# Substitutions in a nanobody against a thioredoxin-like protein

The target is a thioredoxin-like protein from Bacillales.

Target sequence: MKPIRYMLLGFLAIIIFSGCSKSSKEFIEELKPQHSNYKLHLFYTDGSTPYNEMNEVQVFINSSPVFKDNITEMNGHDYSERLNKKLKKLGITTYPMYVLMNKDGVVYKSPYLSEMKSLIKQELKLN

Starting nanobody, numbered sequentially along the chain: EVQLVESGGGLVQAGGSLRLSCVASGIIIEEHAMAWYRQPPGNERDWVATIWGLWTEYADSVKGRFTVSRDNAKNTLYLQMNSLEPEDTATYYCWDENNKIWGQGTLVTVSS

Predicted starting complex, target first:
């Protein structure tokens, strides 16, 4: 009785003190849109914000009411070891990487902005 | 002519929340890349978060806990800080990237 209860308490204590990593599902939940139908993410490296690429995305989104109404949340993510480990578990190993999310999860991913634009048009049934 | 005035700092217990404000004049903040930085006592100024158009970015240390936003009608930048830790103790500065202008800062102290 006592050894089993102690082992369960010790197991819970170990989980509480050592368990700080988020699961792949928990990470996907963090990336989902909160207030729009879609959320766009840009994962990049080298510690310098890619303002040119971000501006190009913003111009593209603002080019149509359909894009503006559906994609109102966008996050940029600079490289870190912690983030990279989570991205690898999602099959993301190339940078930069554009990822389009909806409430169900990953819709598209591409390292190429031109391809992501085309995929967004396809998703929202334009052209 | 450009002025950034931060407010909302203070003493808070660990696990608590604060919202910082930065009221801007001489610019339209919607048209600029606006950021929050922080300077812990005795350390260099560290980037915290940026908002530019529809984009936001966060330092790894604050992701999931801090949210940058703005109210364009009030020309005010916000930093919502949740789940505060003693390591978040710093003077927080508003930054206009376009003009390279700092605010005066607001002190946040997180006690354990």
């Amino acid at each position: 009785m006592k050894p089993i209860r102690y082992m369960l308490l010790g197991f819970l204590a170990i989980i509480i003190f050592s368990g700080c990593s988020k699961s792949s599902k928990e990470f996907i939940e963090e990336l989902k849109p909160q207030h729009s139908n879609y959320k766009l993410h840009l994962f990049y490296t080298d510690g310098s914000t890619p303002y040119n690429e971000m501006n190009e995305v913003q111009v593209f989104i603002n080019s149509s009411p359909v894009f503006k109404d559906n994609i109102t949340e966008m996050n940029g993510h600079d490289y870190s070891e912690r983030l990279n480990k989570k991205l690898k578990k999602l099959g993301i190993t190339t940078y930069p990487m554009y990822v389009l999310m909806n409430k169900d999860g990953v819709v598209y991913k591409s390292p190429y902005l031109s391809e992501m634009k085309s995929l967004i048009k396809q998703e929202l049934k334009l052209n | 002519e450009v002025q950034l005035v931060e407010s909302g700092g203070g003493l808070v217990q660990a696990g608590g929340s604060l919202r910082l404000s930065c009221v801007a004049s001489g610019i339209i903040i919607e048209e600029h890349a606006m950021a929050w930085y922080r300077q812990p006592p005795g350390n260099e100024r560290d980037w915290v978060a940026t908002i530019w158009g529809l984009w936001t970015e966060y330092a790894d240390s604050v992701k999931g806990r801090f949210t940058v936003s703005r109210d364009n009608a009030k020309n005010t930048l916000y930093l919502q800080m949740n789940s505060l830790e003693p390591e978040d103790t710093a003077t927080y500065y508003c930054w206009d990237e376009n003009n390279k202008i700092w605010g005066q800062g607001t002190l946040v102290t997180v006690s354990s």

Every structure and binding effect described here is a computational prediction, not a measurement.

Mutant 1. For E57M, in the binder's CDR2 loop, predicted binding is much higher. The glutamate hydrogen-bonds to target Y44 and T49 and rests against G76. Methionine gives up both bonds and lies against target T49, M54 and G76, which suggests that this patch is better served by a flexible nonpolar chain than by a charge that is costly to strip of water. This mutant becomes the working design.

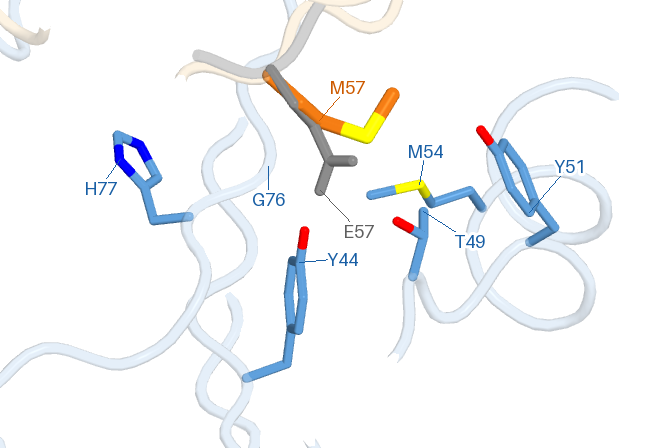
E57M among target Y44, T49, M54 and G76, with the old side chain gray, the new one orange and target residues blue. Here and below, any dashes link polar atoms that lie close in one sampled model; the text goes by what most predictions agree on, which may be fewer bonds.

Mutant 2. If G53T and W55Y are built into CDR2, the target is expected to find the binder a looser partner. T53 adds hydrogen bonds to target Q58 and N62, but Y55 loses the tryptophan's contacts with target L42, V57, Q58 and M74. The binder shifts, gaining a salt bridge from its E31 to target K68 while losing backbone bonds from its L54 and T56 to target Q58 and M74. The new polar contacts apparently fail to repay these losses, and neither substitution is kept.

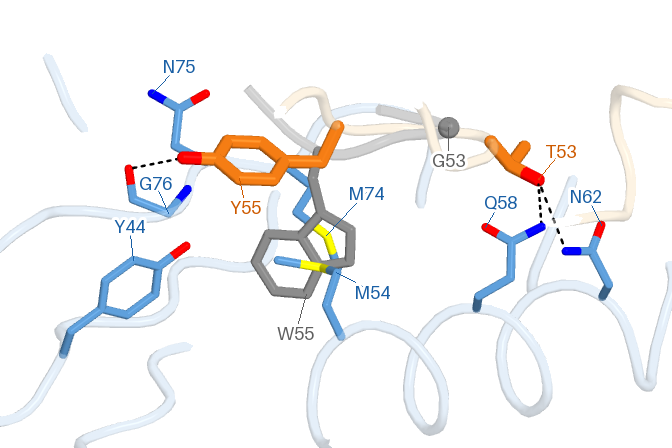
W55Y and G53T with target M54, Q58, N62, M74 and G76.

Mutant 3. In the mutant carrying T50A and L54P, both in CDR2, the modelled interaction is greatly weakened. In the working design, T50 only grazes target Y51, whereas L54 uses its backbone to bond with target Q58 and M74. The mutant cannot be placed reliably on the target. Proline, which lacks an amide hydrogen and restricts the backbone, is a plausible cause, though its effect is not separated from that of T50A.

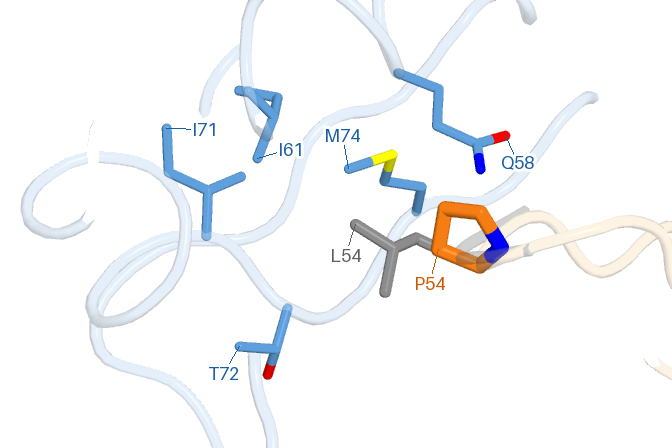
L54P with target Q58, I61, T72 and M74.

Mutant 4. The predicted effect of W55F, judged against the working design, is a reduction in binding. W55 lies between a target helix (M54, V57, Q58) and strand residues (L42, M74 to G76), and hydrogen-bonds to the backbone of target M54. Phenylalanine loses that bond and no longer reaches target L42 or G76. Both the breadth of the indole ring and its NH donor therefore seem useful.

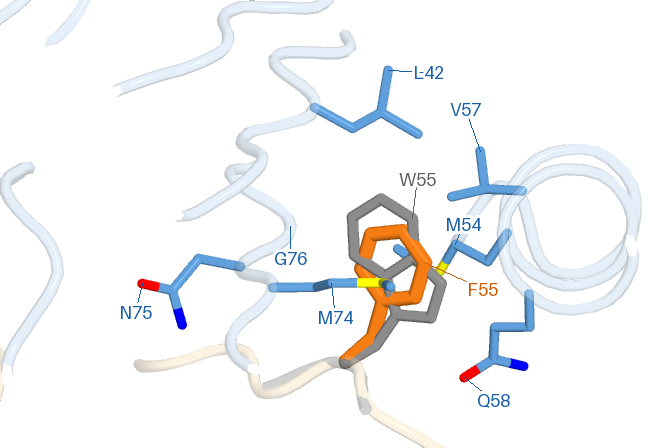
W55F with target L42, M54, V57, M74 and G76.

Mutant 5. For G53E, the prediction is reduced binding. Glycine scarcely meets target Q58; glutamate settles against it, while binder W55 loses its own contact there. Placing a charge against the helix without a bonding partner may be the cost, although the contacts do not establish this.

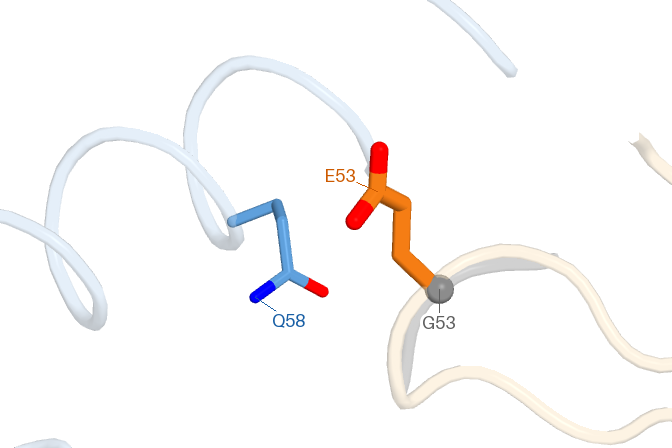
G53E beside target Q58.

Mutant 6. For T56S, in CDR2, computed binding holds steady. Serine loses a side-chain hydrogen bond to target N75 but retains the backbone bonds to target M74, N75 and G76. This position appears to work mainly by pairing its backbone with the target strand. The working design keeps threonine.

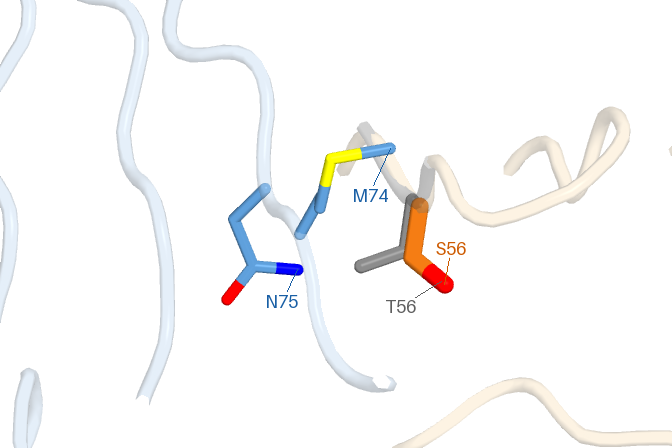
T56S beside target M74 and N75.

Mutant 7. With G53S and L54W introduced, the binder is predicted to be a far looser partner. S53 gains a hydrogen bond to target Q58. W54 touches target Q58 and M74 but lacks the leucine's backbone bonds to them, and binder W55 also parts from Q58. The bulky ring may push the loop out of alignment, but the two substitutions cannot be judged separately.

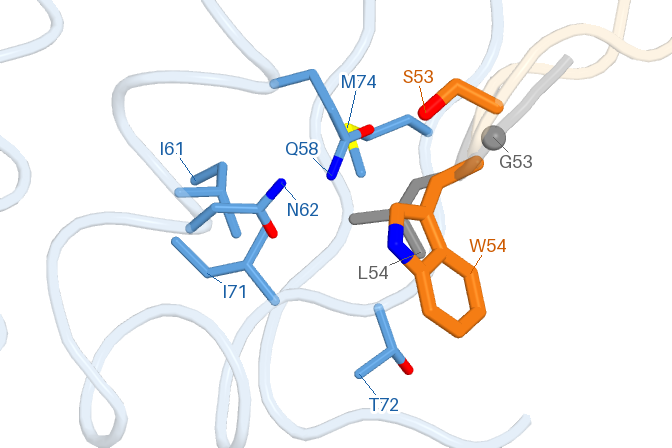
L54W and G53S with target Q58, I61, N62 and M74.

Mutant 8. In the mutant combining L54V and M57D, the computed interaction is severely weakened. No dependable bound arrangement emerges, so the new contacts are unknown. Aspartate returns a negative charge to the site where methionine meets target T49, M54 and G76, and valine branches close to a backbone that bonds with target Q58 and M74. Either could contribute.

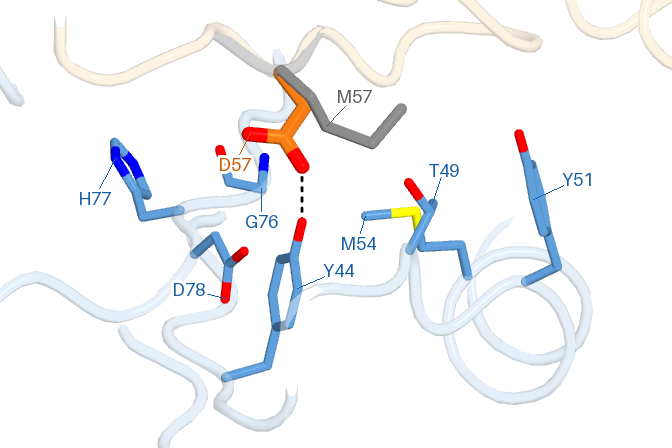
M57D with target Y44, T49, M54, G76 and D78.

Mutant 9. The joint effect of L54M and T56V on predicted binding is an improvement. The binder's new M54 loses a backbone bond to target M74 but still touches that residue, keeps its bond to Q58 and extends to I61 and T72. V56 preserves the backbone pairing with target M74 and G76, and trades hydrogen bonds to N75 for packing. Added nonpolar contact may explain the gain, and both substitutions enter the working design.

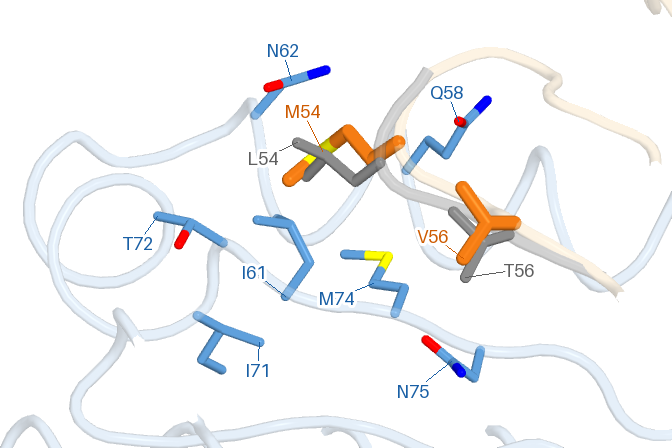
L54M and T56V with target Q58, I61, T72, M74 and N75.

Mutant 10. W55T with V56N is predicted to reduce binding sharply. The complex is too uncertain for its contacts to be read. Threonine is far too small to span the tryptophan's site from target L42 to V57, which probably matters, though the polar asparagine beside target N75 may share responsibility.

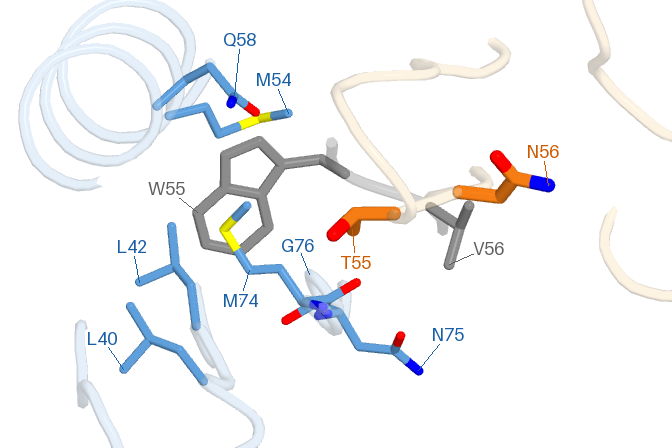
W55T and V56N with target L42, M54, M74, N75 and G76.

Mutant 11. For V56M, modelled binding is about the same. The backbone bonds to target M74 and G76 persist, while packing against N75 disappears, as does the contact between binder W55 and target Q58. The main chain again seems to matter more here than the side chain. Valine stays.

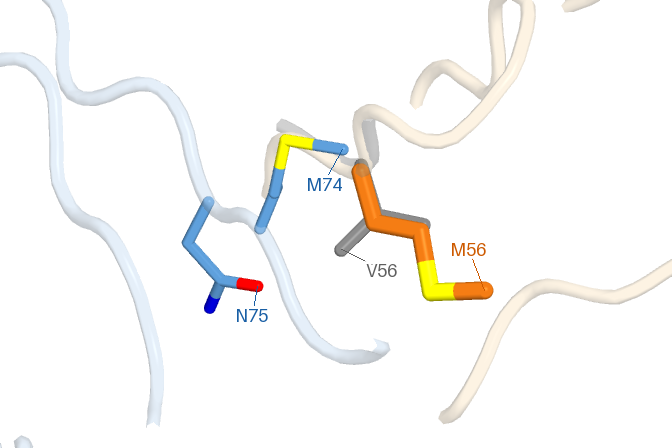
V56M beside target M74 and N75.

Mutant 12. If W52F is engineered into CDR2, the target is expected to find the binder a tighter partner. Phenylalanine meets the same target helix residues as tryptophan: Y51, M54 and N55. Binder W55 now also reaches target L40, so the smaller ring may let its neighbour seat more deeply. F52 joins the working design.

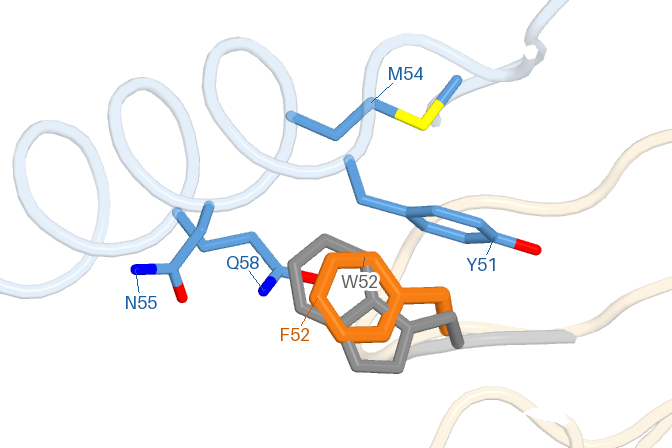
W52F with target Y51, M54 and N55.

Mutant 13. In the N99T mutant, the predicted interaction is preserved. Neither asparagine nor threonine makes a persistent contact with the target from this CDR3 position, which fits the lack of effect. The working design is unchanged.

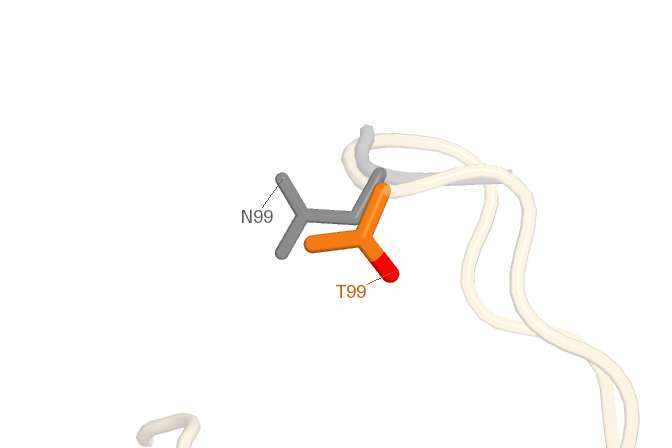
N99T, with no target residue near enough to be drawn.

Mutant 14. The computed effect of G53V with W55E is a large reduction in binding. The mutant has no trustworthy placement on the target. Glutamate would put a charge into the largely nonpolar pocket that W55 fills among target L40, L42, M54, V57 and M74. That is a likely penalty, although the share of valine near target Q58 is unknown.

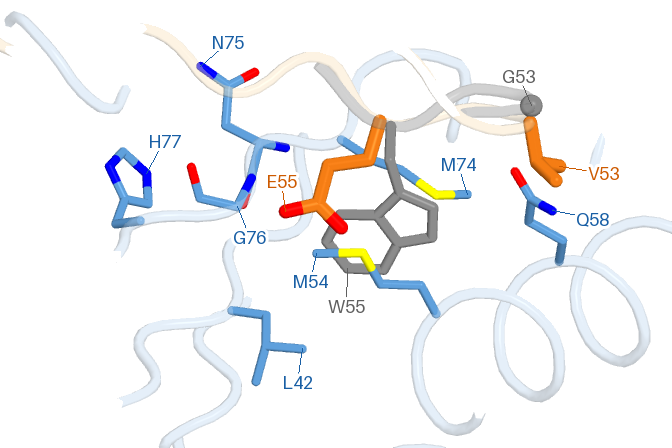
W55E and G53V, laid onto the earlier design's pose, with target L42, M54, Q58 and M74.

Mutant 15. Returning the binder to leucine through M54L is predicted to do essentially nothing to binding. Both residues bond through their backbone to target Q58 and touch M74, and leucine also meets T72. Their near equivalence hints that T56V supplies much of the gain in mutant 9, though the surrounding design now differs. Methionine is retained.

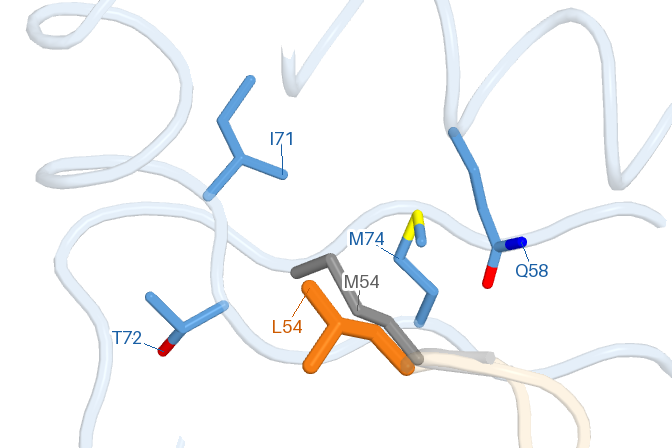
Binder M54L with target Q58, T72 and M74.

Mutant 16. For G53L together with N99T, predicted binding is higher. Where glycine only brushes target Q58, leucine lies against both N55 and Q58, although binder W55 loses its Q58 contact. T99 still has no lasting contact and is neutral alone in mutant 13, so leucine is the probable source of the gain. Unlike glutamate, it covers this helix surface without bringing a charge. Both substitutions are carried forward.

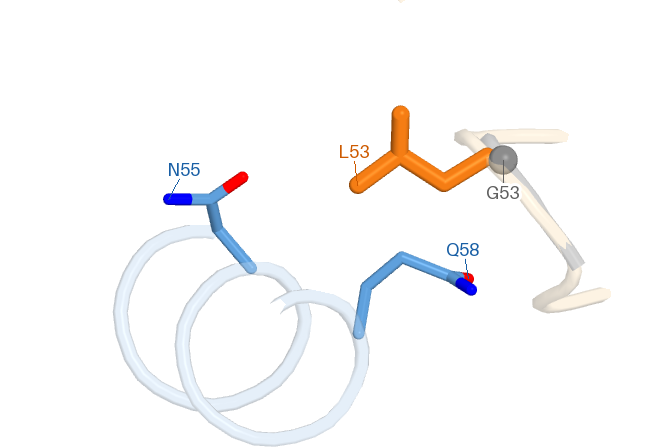
G53L beside target N55 and Q58.

Mutant 17. With A33L in CDR1 and W55F in CDR2, the binder is modelled as a much looser partner. L33 adds target T49 to the alanine's contact with Y51. F55, however, loses target L40, L42, G76 and the bond to the M54 backbone, and binder K63 loses its hydrogen bond to target H77. The result agrees with mutant 4, though A33L may add to the damage.

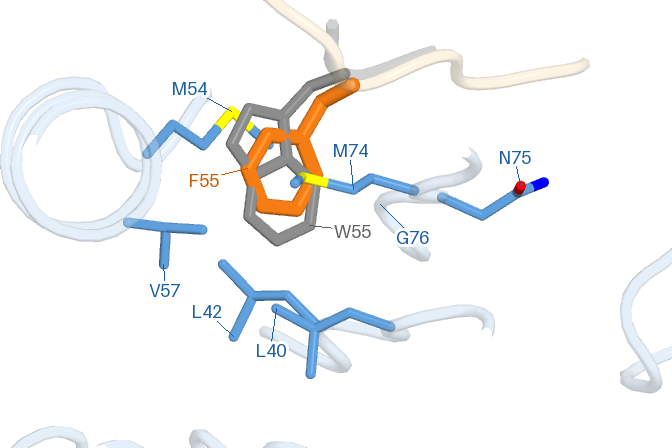
W55F with target L40, L42, M54, V57 and G76.

Mutant 18. In the mutant pairing F52S with the CDR3 substitution E97T, the predicted interaction is greatly weakened. Serine keeps the contact with target Y51 but cannot reach target M54 or N55. Binder position 97 only skims Y51 with either side chain, so loss of the aromatic ring is the likelier explanation.

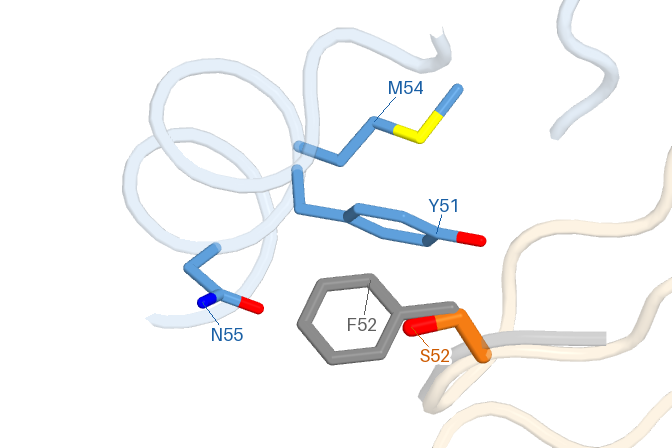
F52S with target Y51, M54 and N55.

Mutant 19. The effect of T50Y, judged against the working design, is a large fall in predicted binding. Tyrosine makes only glancing contact with target T49 and Y51, little more than threonine does. Meanwhile binder F52 loses target N55, and framework residue D60 loses its salt bridge to target R82. The large ring may disturb how the surrounding residues seat, and it is not adopted.

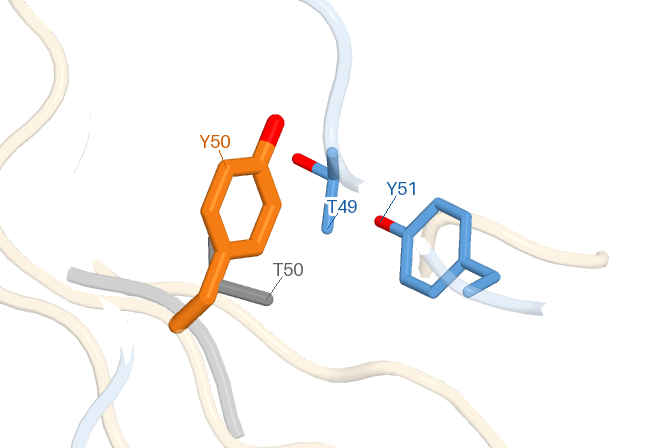
T50Y beside target T49 and Y51.

The best design overall is mutant 16, which carries W52F, G53L, L54M, T56V, E57M and N99T. It is predicted to bind far better than the starting nanobody, and its interface is modelled with confidence.

Final sequence: EVQLVESGGGLVQAGGSLRLSCVASGIIIEEHAMAWYRQPPGNERDWVATIFLMWVMYADSVKGRFTVSRDNAKNTLYLQMNSLEPEDTATYYCWDENTKIWGQGTLVTVSS

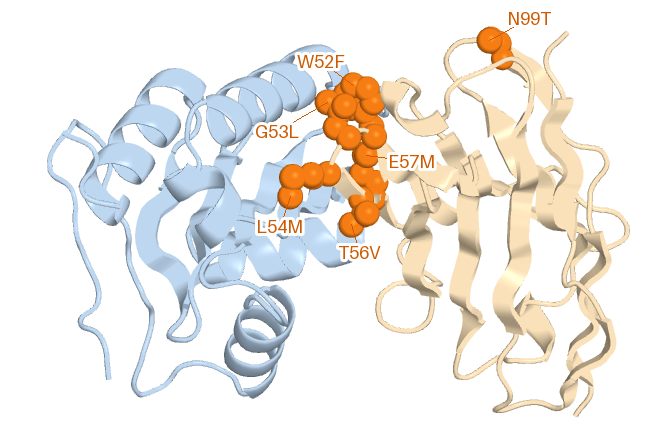
The final complex, with the target pale blue, the binder pale orange and side chains that differ from the start as orange spheres.

The predictions favor a binder that presents a mostly nonpolar CDR2, from positions 52 to 57, to the target's helix and adjacent strands. At its centre is tryptophan 55, which reaches target L40 and L42 and hydrogen-bonds to the backbone of target M54. Every mutant that replaces it fares worse. Around it, the models prefer phenylalanine at 52 and probably leucine at 53 against the helix, leucine or methionine at 54, and methionine at 57. Position 56 needs its backbone paired with target M74 and G76; valine suits it, but other side chains are tolerated. At the edge, binder D60 and K63 supply polar contacts to target S80, R82 and H77.

The predictions argue against glutamate at binder positions 53 and 57 and a bulky ring at 50. On the weaker evidence of paired substitutions, they also disfavor acidic residues at 55 and 57, serine at 52, and proline or tryptophan at 54. Extra hydrogen bonds are not expected to help if they come at the expense of the tryptophan's fit or the loop's backbone alignment with the target.